# Substitutions in a minibinder against SecB

Our starting design is a 64-residue minibinder that sits along an exposed strand of SecB, the protein-export chaperone of Gammaproteobacteria. Every structure here is computed, and each effect comes from scoring a predicted interface, with nothing measured.

The target sequence: MTGFNTHTHSEPHFSMQKIYLKGAAFESPQAAAVFSQDWKPQTTLELDVQHEALEGGRYEVVLTVGITARNADQLAFTLEVEQAALFQIAGFPDDQLEQALAAACPSIMFPYLRENVDHLLVKGGYPALTLAPVNFDALYRERNQSSSAA

The starting binder: GDRIRVRVEYDGDQELQSVILTFRRGDDPDNTETRTYTRANAAEMLAVMFRIAPGGALFKMPPQ

Predicted structure:
Amino acid sequence: MTGFNTHTHSEPHFSMQKIYLKGAAFESPQAAAVFSQDWKPQTTLELDVQHEALEGGRYEVVLTVGITARNADQLAFTLEVEQAALFQIAGFPDDQLEQALAAACPSIMFPYLRENVDHLLVKGGYPALTLAPVNFDALYRERNQSSSAA
Amino acid sequence: GDRIRVRVEYDGDQELQSVILTFRRGDDPDNTETRTYTRANAAEMLAVMFRIAPGGALFKMPPQ
Repeated sequence: MTGFNTHTHSEPHFSMQKIYLKGAAFESPQAAAVFSQDWKPQTTLELDVQHEALEGGRYEVVLTVGITARNADQLAFTLEVEQAALFQIAGFPDDQLEQALAAACPSIMFPYLRENVDHLLVKGGYPALTLAPVNFDALYRERNQSSSAA
Repeated sequence: GDRIRVRVEYDGDQELQSVILTFRRGDDPDNTETRTYTRANAAEMLAVMFRIAPGGALFKMPPQ
């Protein structure tokens, strides 16, 4: 109902209640051969942001990265990290809620994701890498620019 | 739910090949849009989206 909120939701509220690794996978199937070669990999990175509404103004946001590296057309490694967090978000208009889920939440989560990626790479015998900061606000604005109409 | 996906590809000389954006509203596959950027357009998109200086990279695989 427009025009009213409960007392606890009359003002905007935003908190992260839990952050957790939801999934992680790493494979390096030809490591010995790869470590004997000049390291000039072709790399593909996929970054994915999704959320699910739960009850009581709670949301699970999942920020997933996948990295595939090939060296001399040989698969060096595959890596996937699913970083998740639970947020309580209340008292925002729908457009601000959407922006929070698409931008603010993943911005908070990204350093945790980055650390997990670097950890897996180092354990795999590969150098750690540091992902550049991501402008999730810009990514969200790009979505709304040309074909977000439904 | 809603989905925003970014795919970035680099070749073996660390040259950016493409940035692909995929947007979906809700669970409806008919509300999915894909945009592909190559060459200079991909570099501009990275600079805006990822706060990367012109000519920079999202990440670099160290040699050896």

The binder's first strand runs antiparallel to the target's, with Ile4, Val6, Val8 and Tyr10 making backbone hydrogen bonds to target Val49, Leu47, Leu45 and Thr43. Its other strands and its helix meet the target helix around Leu139 and Glu142. Its tail lays Phe59 and Met61 against a largely hydrophobic patch that includes target Trp39 and Leu129. Each round tries a substitution on the best design so far, the incumbent.

1. The V6I substitution is predicted to leave affinity for the target about where it is. Val6, in the binder's first strand, pairs with the backbone of target Leu47 and rests against Leu139. Isoleucine keeps both and adds side-chain contact with Leu47, while binder Gln14 gains a hydrogen bond to the backbone of target Pro41. Both side chains are β-branched and suit a strand, which may make them interchangeable. We keep valine.

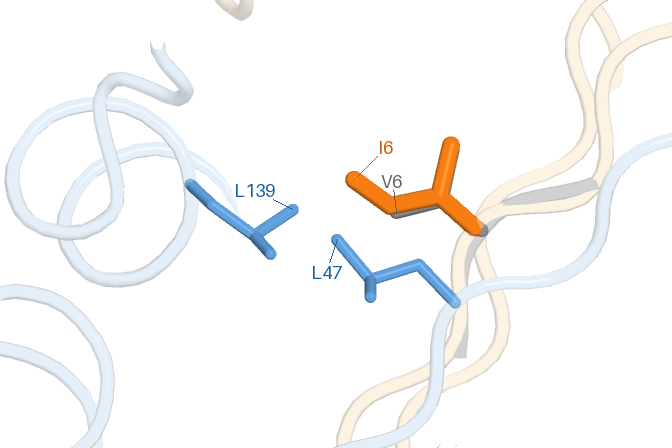
V6I beside target Leu47 and Leu139, with the old side chain in gray, the new one in orange and target residues in blue. Dashes in these pictures mark polar contacts in a single prediction; the text counts only contacts that most of the models share.

2. Bottom line on E9A: predicted binding is unaffected. Glu9, further along the same strand, lies against target Thr44, whereas alanine only grazes Thr43 and Thr44. The glutamate has no salt bridge to lose, and its contact with the threonine seems to be worth little. The incumbent stays.

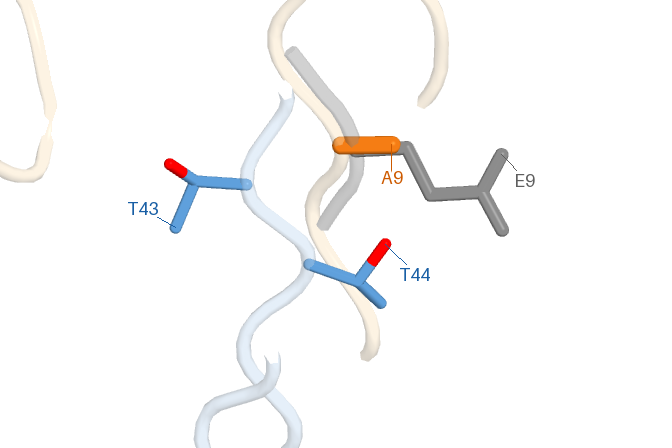
E9A with target Thr43 and Thr44.

3. So, the V6Y variant versus the incumbent: the variant is predicted to bind more weakly. Tyrosine keeps the backbone bond and touches target Leu47 and Leu139, just as isoleucine does, and binder Arg35 picks up contact with target Ser146. The contacts alone don't explain the loss. Perhaps a bulky ring with a polar hydroxyl fits poorly between the target's strand and helix, where the compact aliphatic side chains are comfortable. Valine remains.

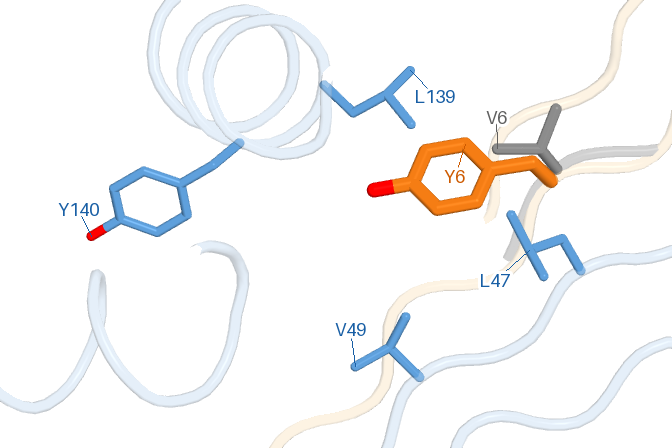
V6Y among target Leu47, Val49, Leu139 and Tyr140.

4. The R25A substitution makes no real difference to computed affinity. Arg25, in a binder loop, forms a salt bridge with target Glu98 and a hydrogen bond with Asn144, but it also sits near the positive charge of target Arg143. Alanine has no lasting contact with the target. Attraction and repulsion may roughly cancel, or these exposed interactions may simply be weak. We retain the arginine.

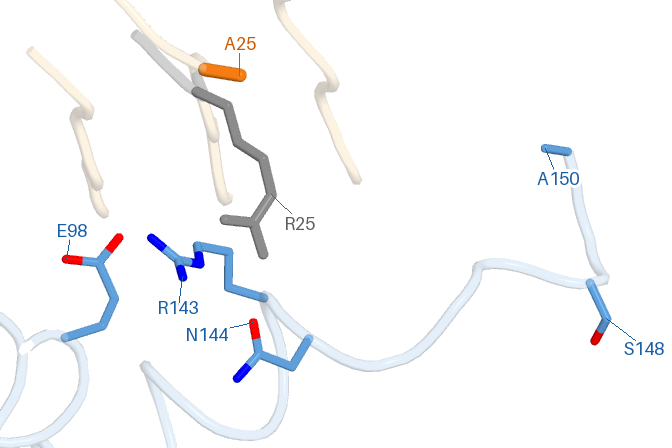
R25A with target Glu98, Arg143 and Asn144.

5. Bottom line on N31T: no change in expected binding. This binder loop position makes no consistent contact with the target as either asparagine or threonine. Exchanging small polar side chains outside the interface presumably gives the target nothing to respond to, and we stay with Asn31.

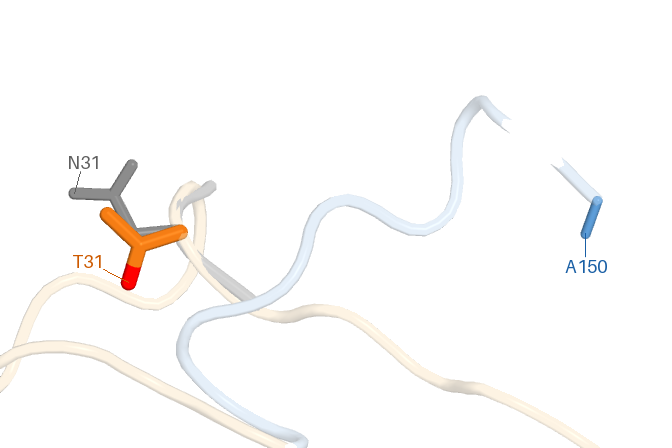
N31T with target Ala150.

6. Set the M61Y variant against the incumbent, and the two are predicted to bind about equally. Met61, in the binder's tail, nestles against target Trp39, Pro41, Phe77 and Leu129. Tyrosine gives up Phe77 and reaches Pro127, keeping the others. An aromatic ring is reasonable chemistry for this hydrophobic patch, but here it appears to trade one partner for another. Methionine stays.

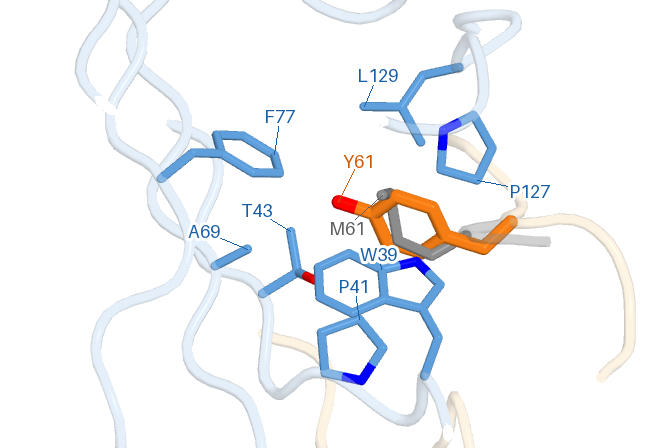
M61Y near target Trp39, Pro41, Phe77, Pro127 and Leu129.

7. The M61Q substitution leaves modelled affinity essentially intact. Glutamine is about as long as methionine but polar, and it all but leaves the patch, only brushing target Trp39. Binder Phe59 also loses contact with target Leu45. The contacts would suggest a penalty, so we might infer that methionine contributes little to begin with. The incumbent is unchanged.

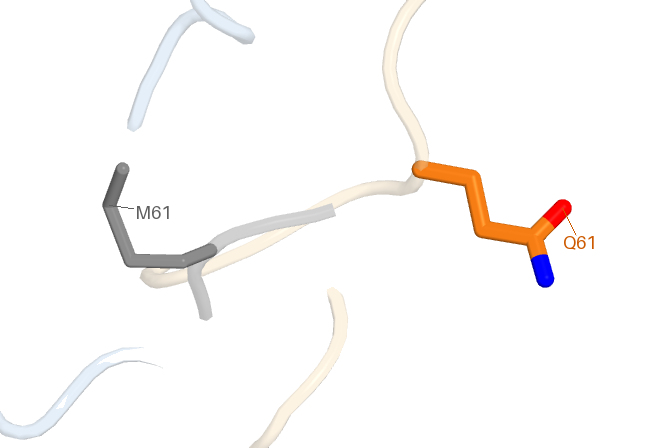
M61Q, with the old binder laid onto the new pose and no target residue close enough to draw.

8. Bottom line on E9Q: predicted binding holds steady. Back on the binder's first strand, glutamine keeps glutamate's shape and removes its charge. Firm contact with target Thr44 gives way to a light touch on Thr43 and Thr44. As with alanine, the charge looks dispensable beside these neutral residues. We keep Glu9.

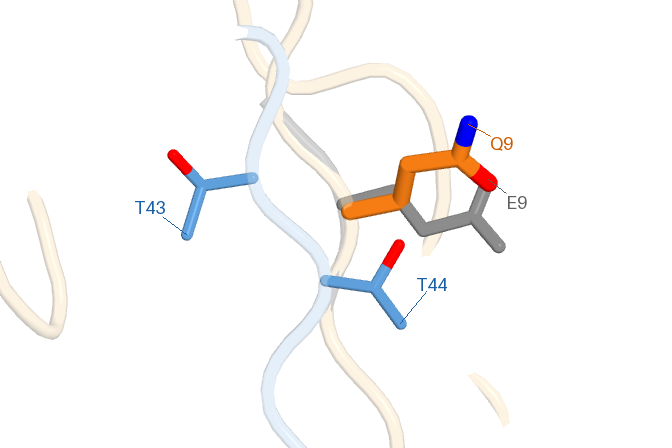
E9Q with target Thr43 and Thr44.

9. So, the M61F variant versus the incumbent: the prediction is a tie. Like tyrosine, phenylalanine contacts target Trp39, Pro41, Pro127 and Leu129 and lacks methionine's contact with Phe77. Elsewhere, binder Gln64 gains a hydrogen bond to the backbone of Trp39, and binder Met49 loses touch with target Leu139. With or without a hydroxyl, a single ring seems to offer no net advantage. Met61 remains.

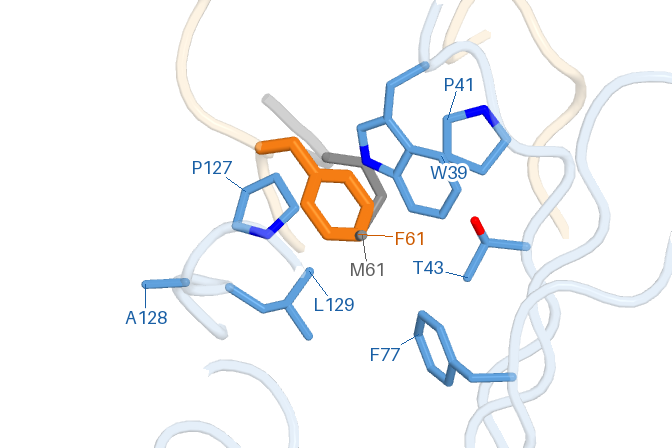
M61F near target Trp39, Pro41, Phe77, Pro127 and Leu129.

10. The A57V substitution has no appreciable effect on predicted affinity. Ala57, in the loop after the binder's helix, only skims target Ala132, and valine makes no persistent contact at all. The added hydrophobic bulk apparently finds no target surface to cover, and we keep alanine.

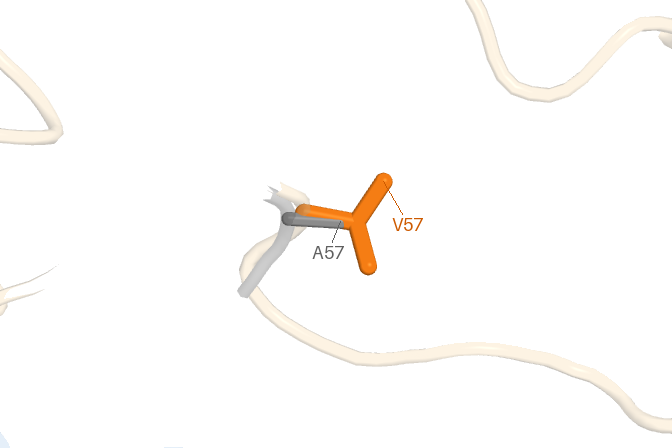
A57V, with no target residue close enough to draw.

11. Bottom line on E9W: computed binding is much the same. Tryptophan leans on target Thr44, as glutamate does, and finds no further partner despite its size. Small, polar, charged and aromatic side chains perform alike at this strand position, which suggests an exposed site with no pocket to fill. The incumbent stands.

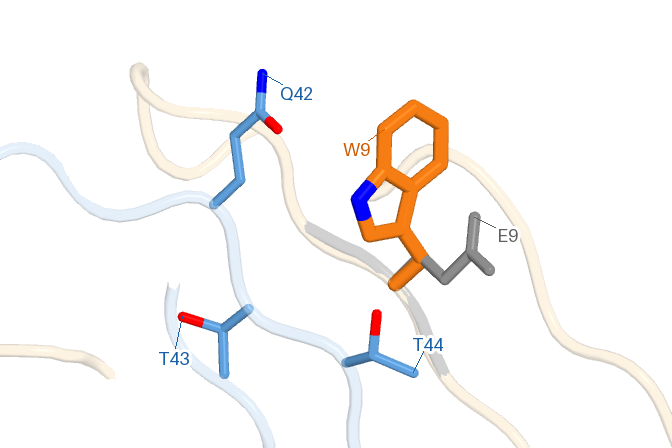
E9W alongside target Gln42, Thr43 and Thr44.

12. So, the M61W variant versus the incumbent: the variant is predicted to bind more tightly. Tryptophan keeps methionine's contacts with target Trp39, Pro41, Phe77 and Leu129, adds Pro127, and forms a hydrogen bond with Thr43. Binder Gln64 also bonds to the backbone of Trp39, but it does that in M61F too, without benefit. The likelier explanation is the indole itself: it spans both Phe77 and Pro127, which no other side chain tried here manages, and its NH can donate a hydrogen bond. This variant becomes the incumbent.

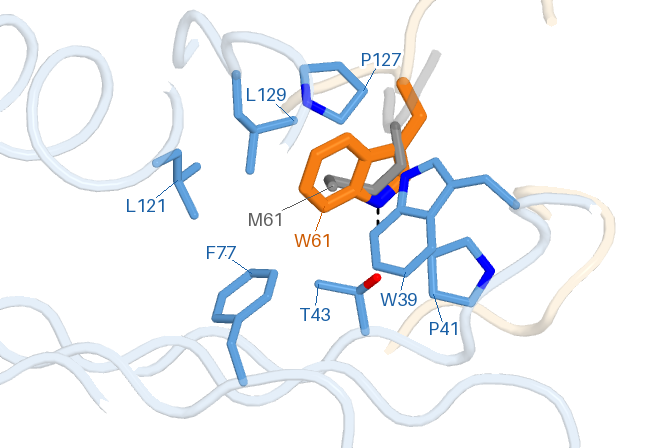
M61W among target Trp39, Pro41, Thr43, Phe77, Pro127 and Leu129.

13. The V6I substitution, now made alongside Trp61, is predicted to preserve affinity without raising it. Isoleucine keeps the backbone bond to target Leu47 and presses against that side chain, but this time loses valine's contact with Leu139. In both backgrounds, the extra carbon seems to be tolerated without adding anything useful. We carry on with Val6 and Trp61.

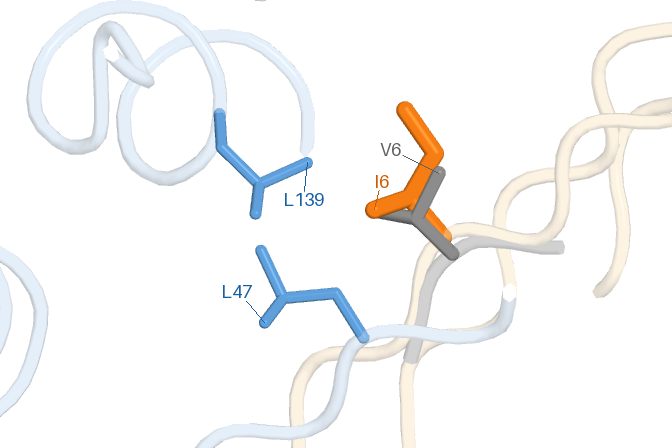
V6I in the Trp61 design, with target Leu47 and Leu139.

14. Bottom line on P54E: greatly improved predicted binding. Pro54, in the loop after the binder's helix, has no stable contact with the target. Glutamate settles against target Pro133 and makes a backbone-to-backbone hydrogen bond with it. Proline has no backbone NH, so replacing it supplies a donor for the Pro133 carbonyl and frees the loop to adjust. Contacts shift elsewhere too: binder Gly1 pairs with the backbone of target His51, Val8 meets target Leu45, and Val48 meets target Glu142. Binder Phe50 and Arg51 give up their packing against target Val134 and Asn135. The gain plausibly comes from the new backbone bond and this reseating. Glutamate forms no salt bridge and is the only replacement tried, so we can't say that its charge matters. The new incumbent carries P54E+M61W.

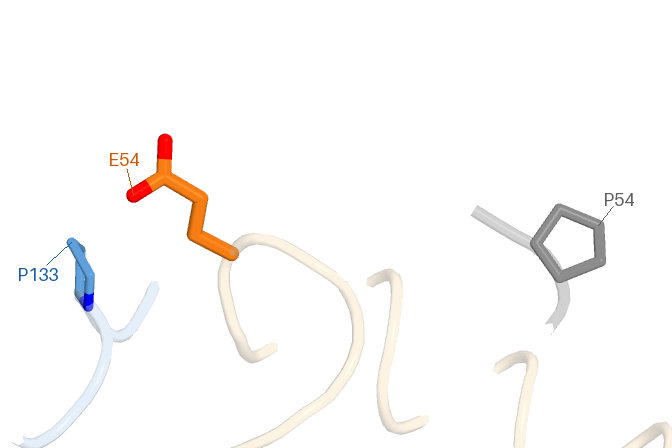
P54E with target Pro133, the old binder laid onto the new pose.

15. Compare the P62I variant with the incumbent, and predicted binding is about level. Pro62, in the binder's tail, rests on target Pro127. Isoleucine instead contacts Ala128 and Thr130 and makes a backbone hydrogen bond with Ala128. Binder Trp61 also reaches Ala128, and Gln64 takes over the contact with Pro127. Once more, removing a proline allows a backbone bond, yet here the added contacts bring no gain, perhaps because ordering a flexible tail has its own cost. We keep Pro62.

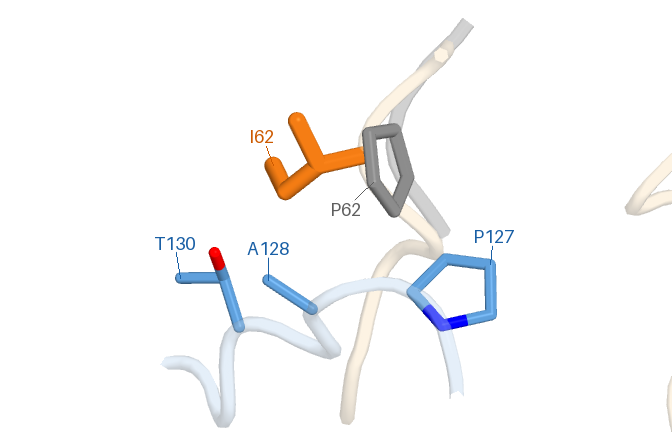
P62I with target Pro127, Ala128 and Thr130.

16. The D13E substitution leaves expected affinity effectively unchanged. Asp13, in the loop after the binder's first strand, forms a salt bridge with target Lys40, and glutamate forms the same one. A flexible lysine can probably accommodate either length of acid. Aspartate stays.

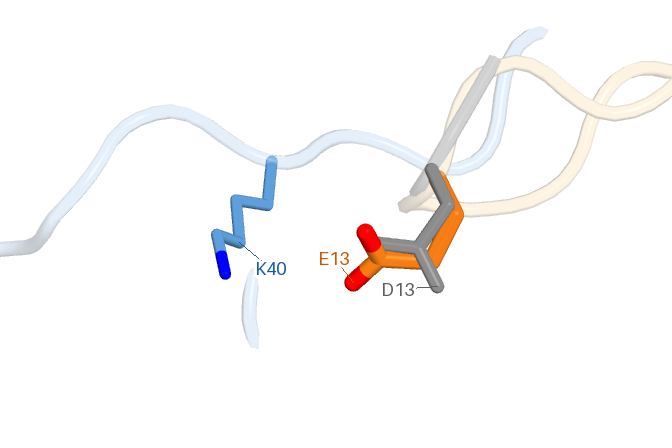
D13E with target Lys40.

The best design overall is P54E+M61W. It is predicted to bind far better than the starting design, and its interface is modelled with confidence.

The final binder: GDRIRVRVEYDGDQELQSVILTFRRGDDPDNTETRTYTRANAAEMLAVMFRIAEGGALFKWPPQ

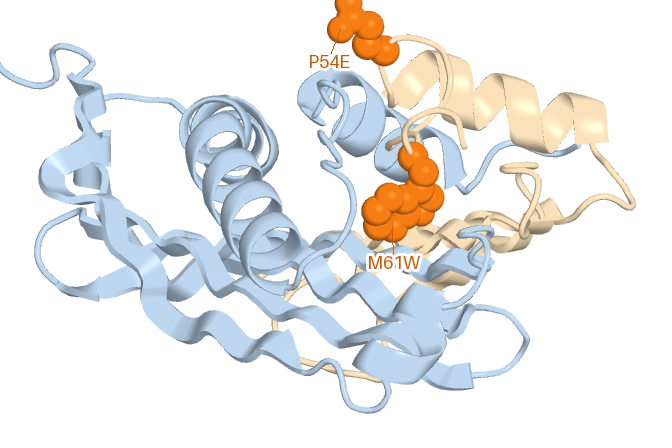
The whole final complex, with the target in pale blue, the binder in pale orange and the side chains changed from the start as orange spheres.

So what does SecB want from a binder? The predictions favor a strand paired along target Thr43 to His51, with a compact aliphatic side chain, valine or isoleucine, at binder position 6. In the final model, binder Arg3, Arg5 and Arg7 complement target Glu46 and Asp48, Phe59 covers Leu45, Leu129 and Leu131, and Ile52 lies against Ala138 and Leu139, although none of these binder residues is tested by substitution.

Beyond the strand, the predictions favor tryptophan at binder position 61, broad enough to reach target Phe77 and Pro127 while hydrogen bonding to Thr43. Above all, they favor glutamate over proline at position 54, probably because its backbone can bond to target Pro133. The things to avoid are that proline and a tyrosine at position 6. The changes tried at binder positions 9, 13, 25, 31, 57 and 62 make little predicted difference, even where they add contacts or remove a salt bridge.